The target is a bacterial DUF402 domain-containing protein.

Target sequence: MKILEIKRHLNKPDESYLCDLFKRDSDYLVLKYVSEQPGRVASVTFEVGSTTYAYYRAGDGYVLWRMLGPAHDLRGYLFHICRDQVVGEDRVEYLDLLLDIWIDADGRLSILDRDEMEECATKGVLNEQDLVWIARQEQEIIKNRTQIISDFVSILGVSV

Starting nanobody binder, numbered sequentially rather than by an antibody scheme: QVQLQESGGGLVQAGGSLRLSCAASGNIISIAYMGWYRQAPGKEREFVAGIYRSGLAIYADSVKGRFTISRDNAKNTVYLQMNSLKPEDTAVYYCAVDARVAGSGSALYYYWGQGTQVTVSS

Computed backbone of the complex, before any changes:
């Protein structure tokens, strides 16, 4: 079954991906996506054929991606801080709030796109309530990342 | 590596003031964001105030108008001026920074202090 994943942006055109439904529960949705284009997150590259498992829950302040290489090797976890997350029958949508948290295969945590986020804030694209929301989500993720990832891996039902 | 040192906590009567400081030291190239968070016993940690490199400041609703955050970029230090303190402000206060360090390229790493106790008596 195919689900449309819609990533809305404050400062560039929206993106969409056609994903496979991996798991649906009353509380969450997990999608599987096999990359059709090369990409990069931080210093880590992703080839065509790389697999992403993506976790969605309506109303949550982040989306969580488990990102694998073409050999099914773990490359890392990406948290997209967001709002307006909606989980529908044939689509998921969220508004990306620019700040991403990356946890590489060694468990090292880094924060991405802070300068872009600050630029949007100074231009008034992100308001004070958005910035407070982002700060709260950032702290929640940093504090609880091990448990959040462990719960997600448990949902996936196999290996870390 | 980066170390954070909070200071300025203590005991104060309701209506009083305290000024917290947090100095960051280590192999820092730049600090993008500095924030204050607090945790009362038995409660979840909560956001208090944050400040960006540009000086843009943000506050939780519960402290807005009473607390002022500022930073000194030359000293890599963030301050929290806390006025009109209430018993519900009693907590351990933590500072946190997102910093670019030597060897990190464009990546920012998160650092968190050990905290300083603020106690507001009624």
């Amino acid at each position: 079954m195919k689900i449309l994943e819609i990533k809305r942006h404050l400062n560039k055109p929206d993106e969409s991906y056609l994903c496979d439904l991996f798991k649906r529960d009353s509380d969450y949705l997990v999608l599987k996506y096999v990359s059709e284009q090369p990409g990069r997150v931080a210093s880590v590259t992703f080839e065509v054929g790389s697999t992403t498992y993506a976790y969605y829950r309506a109303g949550d302040g982040y989306v969580l991606w488990r990102m694998l290489g073409p050999a099914h090797d773990l490359r890392g976890y990406l948290f997209h801080i967001c709002r307006d997350q909606v989980v529908g029958e044939d689509r998921v949508e969220y508004l990306d709030l620019l700040l991403d948290i990356w946890i590489d295969a060694d468990g090292r945590l880094s924060i991405l796109d802070r300068d872009e986020m600050e630029e949007c804030a100074t231009k008034g694209v992100l308001n004070e309530q958005d910035l407070v929301w982002i700060a709260r989500q950032e702290q929640e993720i940093i504090k609880n990342r091990t448990q959040i990832i462990s719960d997600f891996v448990s949902i996936l039902g196999v290996s870390v | 590596q980066v170390q954070l040192q909070e200071s300025g906590g203590g005991l104060v009567q309701a209506g009083g003031s305290l000024r917290l400081s947090c100095a960051a030291s280590g192999n820092i190239i730049s600090i993008a964001y500095m924030g204050w968070y607090r945790q009362a016993p038995g409660k979840e940690r909560e956001f208090v105030a944050g400040i960006y490199r540009s000086g843009l400041a943000i506050y939780a609703d519960s402290v807005k108008g009473r607390f002022t955050i500022s930073r000194d970029n030359a000293k890599n230090t963030v301050y929290l001026q806390m006025n009109s303190l209430k018993p519900e402000d009693t907590a351990v206060y933590y500072c946190a920074v997102d910093a670019r360090v030597a060897g990190s390229g464009s990546a920012l790493y998160y650092y968190w202090g050990q905290g300083t106790q603020v106690t507001v008596s009624s």

All structures and binding effects described here are computed predictions, not measurements.

## Trial 1

Mutating the binder from Y to F at position 52, in CDR2, is predicted to stabilize the complex. Like the tyrosine, F52 lies against target R114, M117, E118 and L131, and binder A32 now also touches target R114. Only a hydroxyl is removed, which suggests that this partly hydrophobic patch suits a plain aromatic ring. The variant becomes the parent sequence.

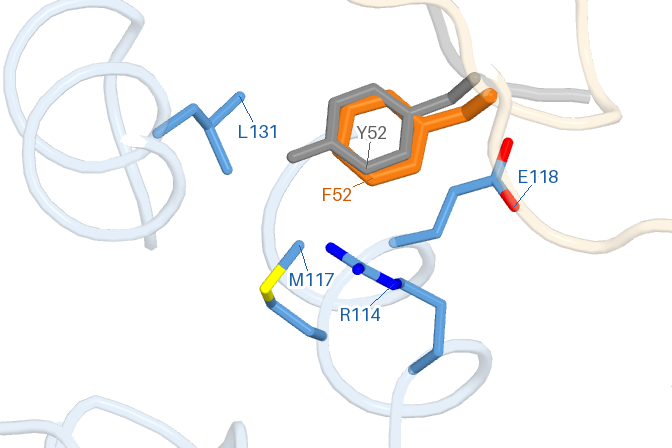
Y to F at binder position 52 near target R114, M117, E118 and L131, with the old side chain gray, the new one orange and target residues blue. Here and below, any dashes link polar atoms that lie close in one sampled model; a bond that most other predictions lack is treated as absent in the text.

## Trial 2

Two CDR2 mutations, I to R at position 58 and Y to L at position 59, give a design that is far inferior by the score. In the parent, binder I58 rests on target E128, L131 and V132, while the backbone of Y59 hydrogen-bonds to target E128. The variant cannot be placed reliably on the target. A charged arginine may be ill suited to the leucine and valine surface, but the mutations are not tested separately. Both are discarded.

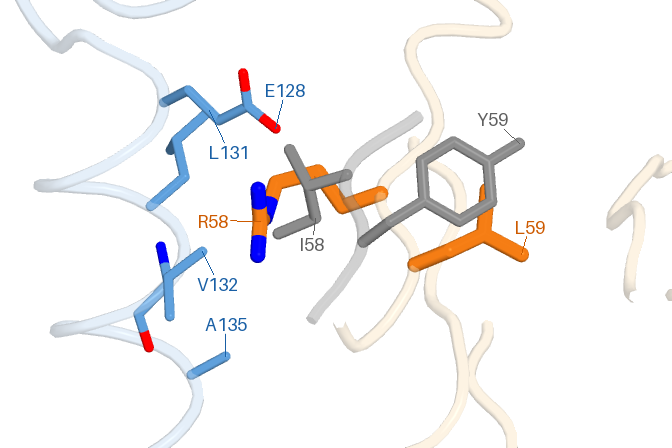
I to R at position 58 and Y to L at position 59, with target E128, L131, V132 and A135.

## Trial 3

With D to Y at position 98, in CDR3, the nanobody is predicted to bind much worse. Binder D98 contacts target I111 and forms a salt bridge with target R114, although it also lies near the like-charged E138. With tyrosine, the binding orientation is uncertain. Loss of the ion pair and the added bulk are both plausible causes, and D98 is retained.

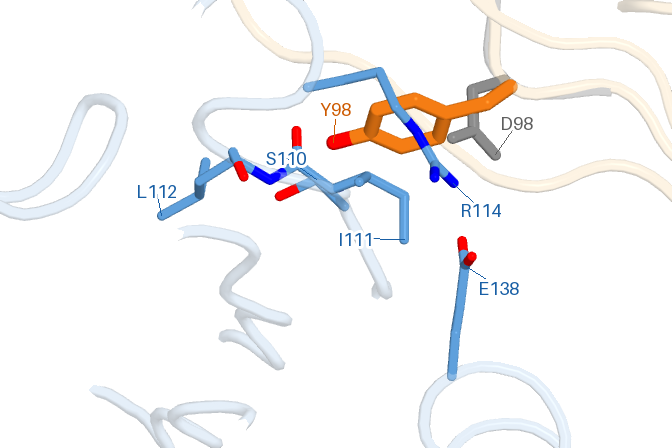
D to Y at position 98, with the variant laid onto the parent's pose beside target S110, I111, L112, R114 and E138.

## Trial 4

Combining D to Q at position 98 with Y to R at position 111 is predicted to destabilize the complex greatly. Binder Q98 touches target I111 and R114 and hydrogen-bonds to R114 and E138, but being neutral it forms no salt bridge. Binder Y111 only grazes target R108, and the arginine replacing it finds no lasting partner. Binder Y109 also loses its contact with target R108. Hydrogen bonds may be a poor substitute for the ion pair, though the arginine could also contribute. The parent sequence is unchanged.

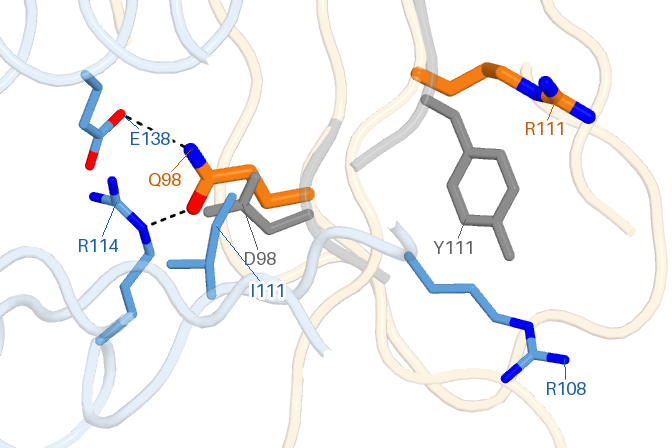
D to Q at position 98 and Y to R at position 111, with target R108, I111, R114 and E138.

## Trial 5

The CDR3 pair Y to K at position 109 and Y to T at position 111 is inferior by the score. Binder Y109 lies along the target strand at R108, L109 and S110, and binder Y111 brushes target R108. Neither replacement stays in contact with the target, although binder D98 gains packing against target R114. The strand probably accommodates a flat ring better than a flexible lysine, whose charge matches that of target R108, but the share of each mutation is unknown. Both tyrosines stay.

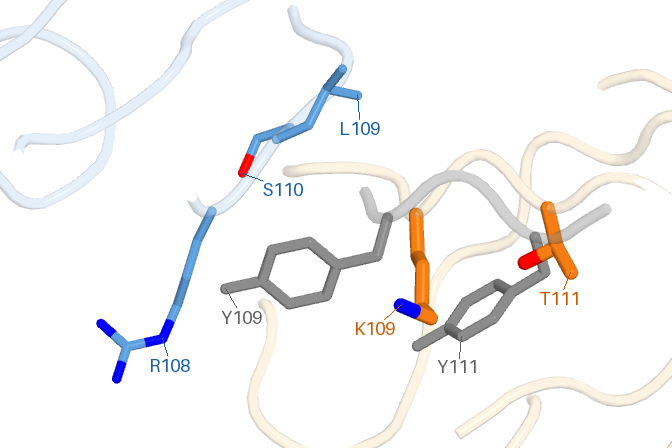
Y to K at position 109 and Y to T at position 111, with target R108, L109 and S110.

## Trial 6

Changing S to N at position 106 leaves predicted binding essentially unchanged. Neither residue at this CDR3 position makes a persistent contact with the target, so a swap between small polar side chains has little to act on. The parent keeps its serine.

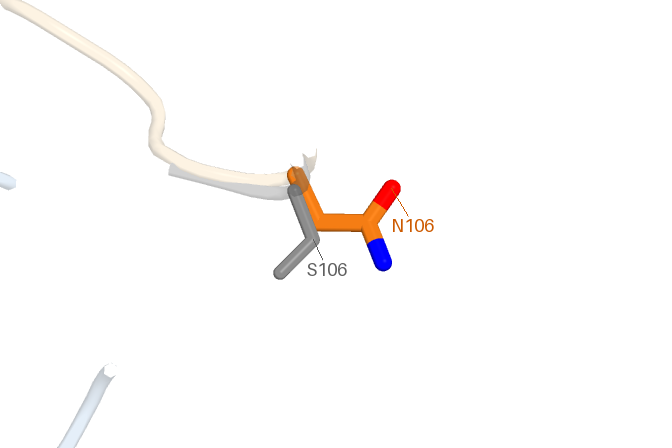
S to N at position 106, with no target residue close enough to be drawn.

## Trial 7

Y to G at position 33, in CDR1, together with D to G at position 98, is predicted to bind far worse. Both parent residues engage target R114, binder Y33 by packing and D98 through its salt bridge. Without their side chains, no dependable binding mode emerges. Stripping away these partners of R114 is a likely cause, and the glycines may also loosen the loops. Neither mutation is carried forward.

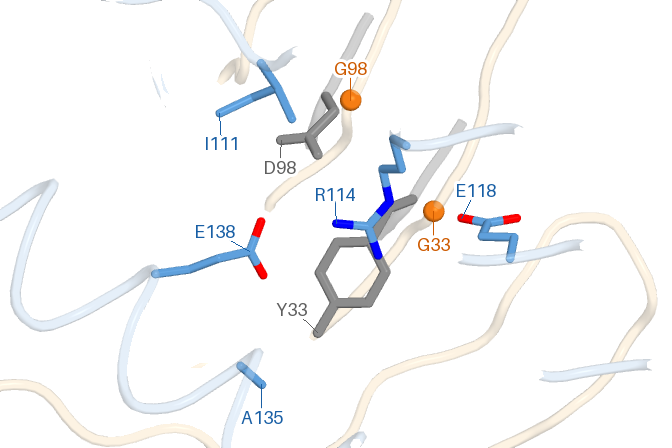
Y to G at position 33 and D to G at position 98, with target I111, R114, E118, A135 and E138.

## Trial 8

A design carrying S to V at position 54 and Y to D at position 59 is markedly inferior by the score. Binder S54 hydrogen-bonds to target E118 through both backbone and side chain, and the backbone of binder Y59 bonds to target E128. The variant's position on the target is unresolved. Valine lacks the serine hydroxyl, and aspartate may bring a negative charge near target E128, so either could be responsible. The parent sequence stands.

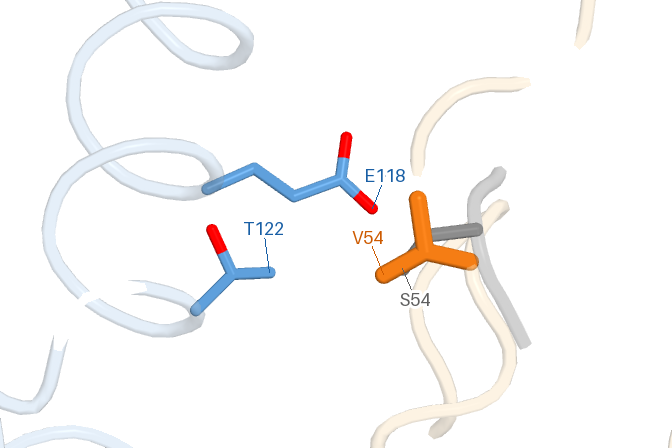
S to V at position 54, with target E118 and T122.

## Trial 9

With I to F at position 58 and Y to E at position 59, the nanobody is predicted to bind better. Binder F58 meets the same target residues as isoleucine, E128, L131 and V132, and its broader ring may cover them more fully. Binder E59 preserves the backbone hydrogen bond to target E128 but places a like charge beside it. Chemistry points to the phenylalanine as the source of the gain, although this trial alone cannot show that. Both mutations enter the parent sequence.

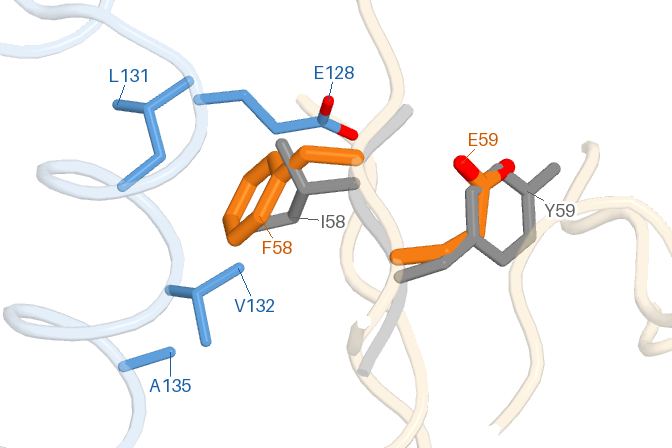
I to F at position 58 and Y to E at position 59, with target E128, L131, V132 and A135.

## Trial 10

Reverting F to I at position 58 is predicted to destabilize the complex substantially. Of the target residues under the ring, isoleucine reaches only L131 and loses E128 and V132. Binder F52 also separates from target L131, and binder E59 loses its backbone bond to target E128. This single mutation isolates the value of F58, which appears to keep neighboring CDR2 residues seated, at least when E59 is present. F58 is kept.

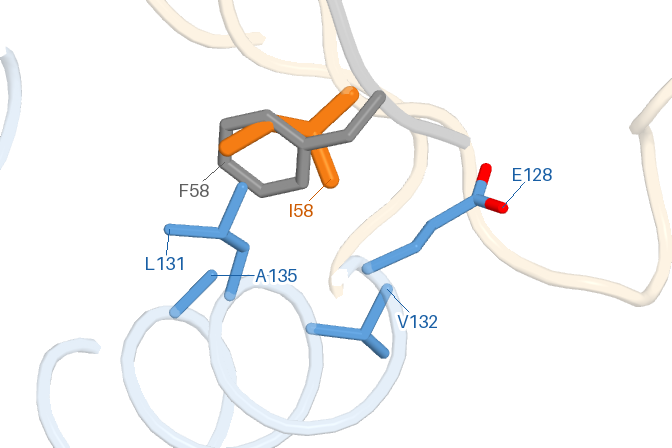
F to I at position 58, with target E128, L131, V132 and A135.

## Trial 11

F to M at position 58 is inferior to the parent by the score. Binder M58 contacts only target L131, and the backbone bond from binder E59 to target E128 disappears. The penalty is smaller than with isoleucine, perhaps because binder F52 keeps its contacts. Hydrophobicity alone seems insufficient here, since the flexible chain does not reproduce the coverage of the ring. The parent retains F58.

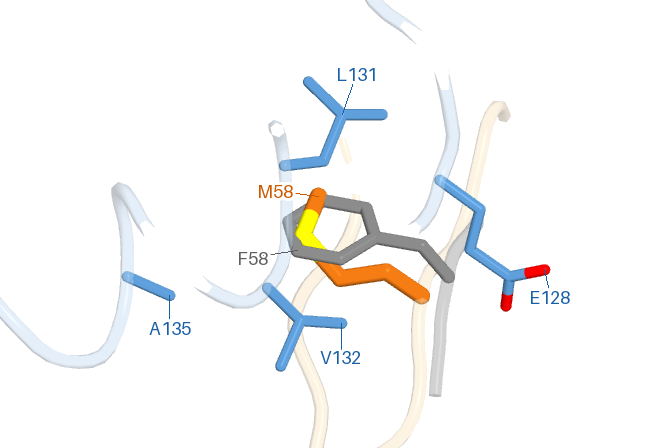
F to M at position 58, with target E128, L131, V132 and A135.

## Trial 12

Pairing E to Y at position 59 with D to E at position 98 yields a design that is superior by the score. The restored binder Y59 keeps the backbone bond to target E128 without the charge repulsion. Binder E98, like the aspartate, contacts target I111, forms a salt bridge with R114 and remains near E138. Binder F52 additionally reaches target A121. The gain could come from relieved repulsion, from a longer acid meeting the arginine more comfortably, or from both. This variant is the new parent sequence.

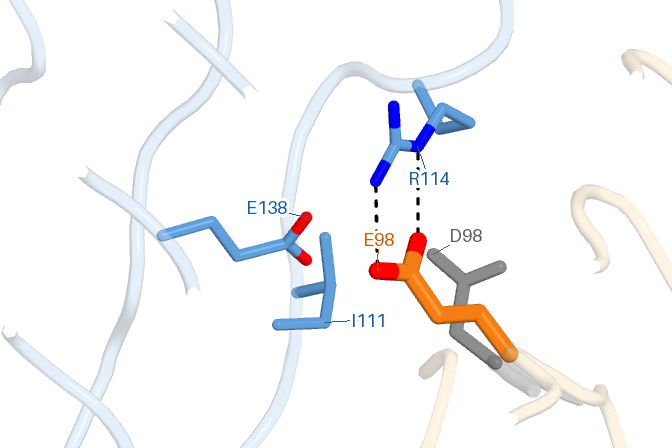
D to E at position 98, with target I111, R114 and E138.

## Trial 13

Introducing F to K at position 52 and E to K at position 98 is predicted to weaken binding severely. In the parent, binder F52 covers target R114, M117, E118, A121 and L131, and binder E98 pairs with target R114. No trustworthy arrangement is found for the variant. The mutations remove a well-packed ring and a salt bridge, and both would put positive charge near target R114, which may explain the result. Both are rejected.

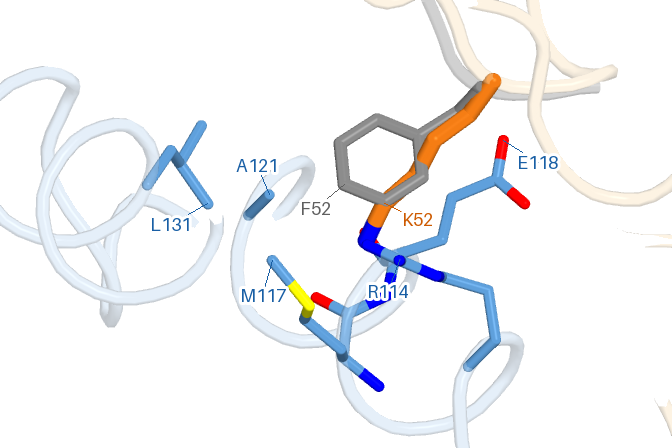
F to K at position 52, with the variant laid onto the parent's pose beside target R114, M117, E118, A121 and L131.

## Trial 14

R to K at position 53, in CDR2, is about equal to the parent by the score. Either side chain makes only glancing contact with target E118. The positive charge is conserved and little packing is at stake, consistent with the neutral result. R53 remains in the binder.

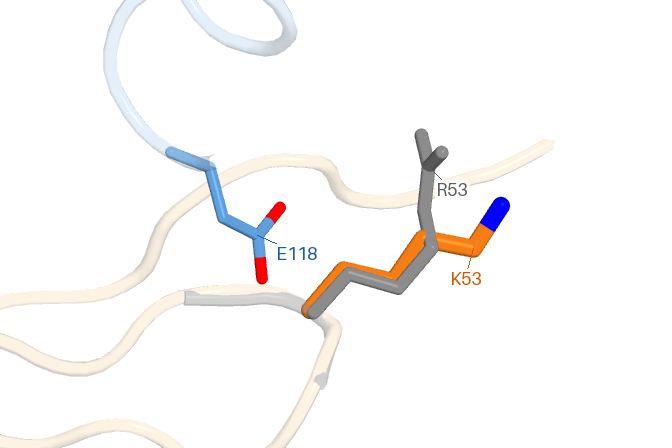
R to K at position 53, with target E118.

## Trial 15

The combination of F to H at position 58 and E to Q at position 98 is predicted to bind considerably worse. The smaller, more polar binder H58 touches target E128 and L131 but not V132. Binder Q98 still contacts target I111, and exchanges the salt bridge for hydrogen bonds to target R114 and E138. New contacts from binder Y110 to target L109 and I111 do not compensate. The pattern agrees with earlier losses of the phenyl ring or the acid, though the two effects cannot be separated. The parent is retained.

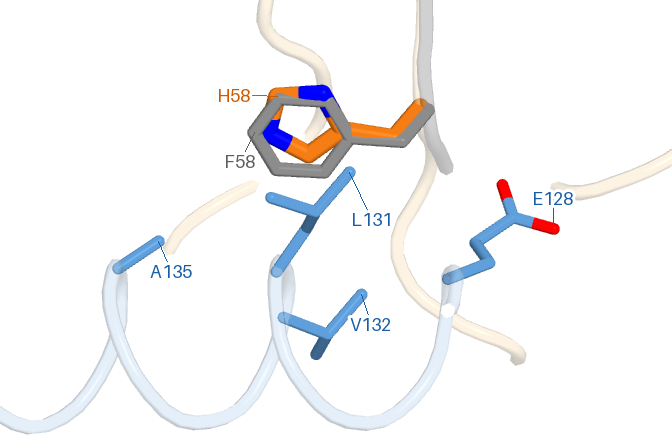
F to H at position 58, with target E128, L131, V132 and A135.

## Trial 16

Mutating Y to F at position 110, in CDR3, has no appreciable effect on the predicted stability of the complex. Both rings rest on target I142, and binder W112 picks up a contact with target Q139 without evident benefit. The hydroxyl appears dispensable, but the parent keeps Y110.

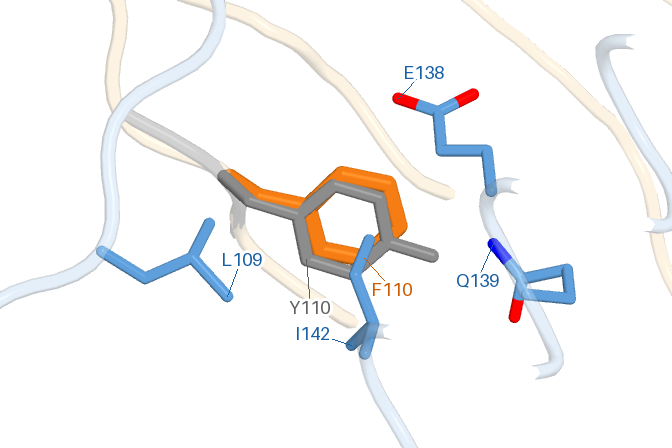
Y to F at position 110, with target L109, E138, Q139 and I142.

## Trial 17

F to K at position 52 with Y to S at position 110 is greatly inferior by the score. The binder gives up one ring from the patch around target M117 and L131 and another from target I142, and the variant cannot be positioned with confidence. Losing hydrophobic packing at separate sites is a reasonable explanation. Both designs containing K52 fare poorly, but each carries a second mutation, so the cost of lysine alone is unknown. Neither mutation is adopted.

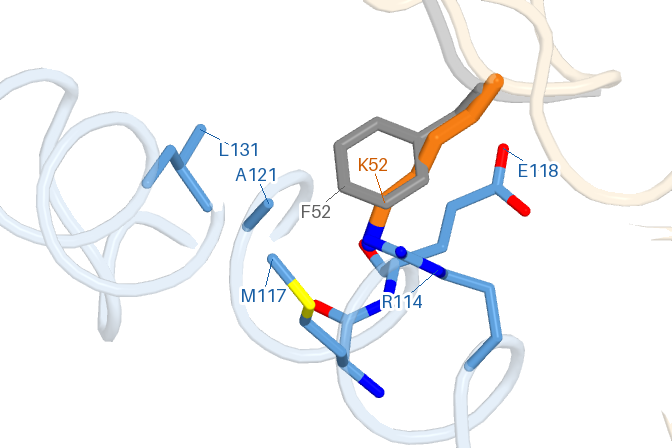
F to K at position 52, with the variant laid onto the parent's pose beside target R114, M117, E118, A121 and L131.

## Trial 18

With Y to F at position 109, the nanobody is predicted to bind about as well as the parent. Binder F109 preserves the tyrosine's packing against target R108 and S110, suggesting that the ring rather than the hydroxyl supports this contact. Y109 is retained.

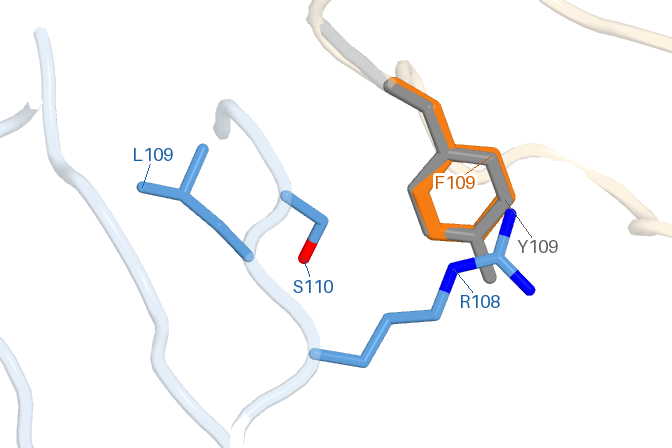
Y to F at position 109, with target R108, L109 and S110.

## Final design and target preferences

The best design overall is the parent sequence established in trial 12: QVQLQESGGGLVQAGGSLRLSCAASGNIISIAYMGWYRQAPGKEREFVAGIFRSGLAFYADSVKGRFTISRDNAKNTVYLQMNSLKPEDTAVYYCAVEARVAGSGSALYYYWGQGTQVTVSS

It differs from the starting nanobody by Y to F at position 52, I to F at position 58 and D to E at position 98. It is predicted to bind far better than the start, and its interface is modelled with confidence.

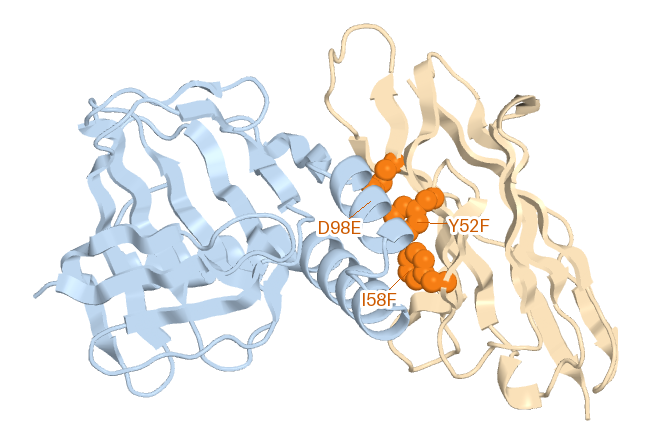
The whole final complex, with the target pale blue, the binder pale orange and the side chains that differ from the start as orange spheres.

The predictions favor phenyl rings in CDR2 against the target's helical surface. Binder F52 covers target R114, M117, E118, A121 and L131, and binder F58 covers target E128, L131 and V132. These preferences are the best supported, because single mutations favor F over Y at position 52 and F over I or M at position 58.

They also favor an acid at binder position 98 to pair with target R114, despite the nearby E138. Every design without that acid fares much worse, although only the tyrosine replacement is tested alone, and the advantage of E over D is not isolated. Aromatic residues, either Y or F, suit binder position 109 on the target strand and position 110 against target I142. Positions 53 and 106 tolerate the conservative changes tried.

The rest of the modelled interface is untested or altered only in pairs. Binder Y33 packs against target R114, S54 hydrogen-bonds to target E118, L56 touches target A121, and L108 forms a backbone-to-backbone hydrogen bond with target I111. Target E128 receives a backbone hydrogen bond from binder Y59 and a salt bridge from K64, while framework residues Y37 and F47 contact target Q139 and the V132/A135 patch, respectively.

On balance, the predictions argue against replacing the interface rings with small, flexible or charged side chains, and against neutralizing or reversing the charge at binder position 98. More tentatively, they disfavor an acid at binder position 59, beside target E128.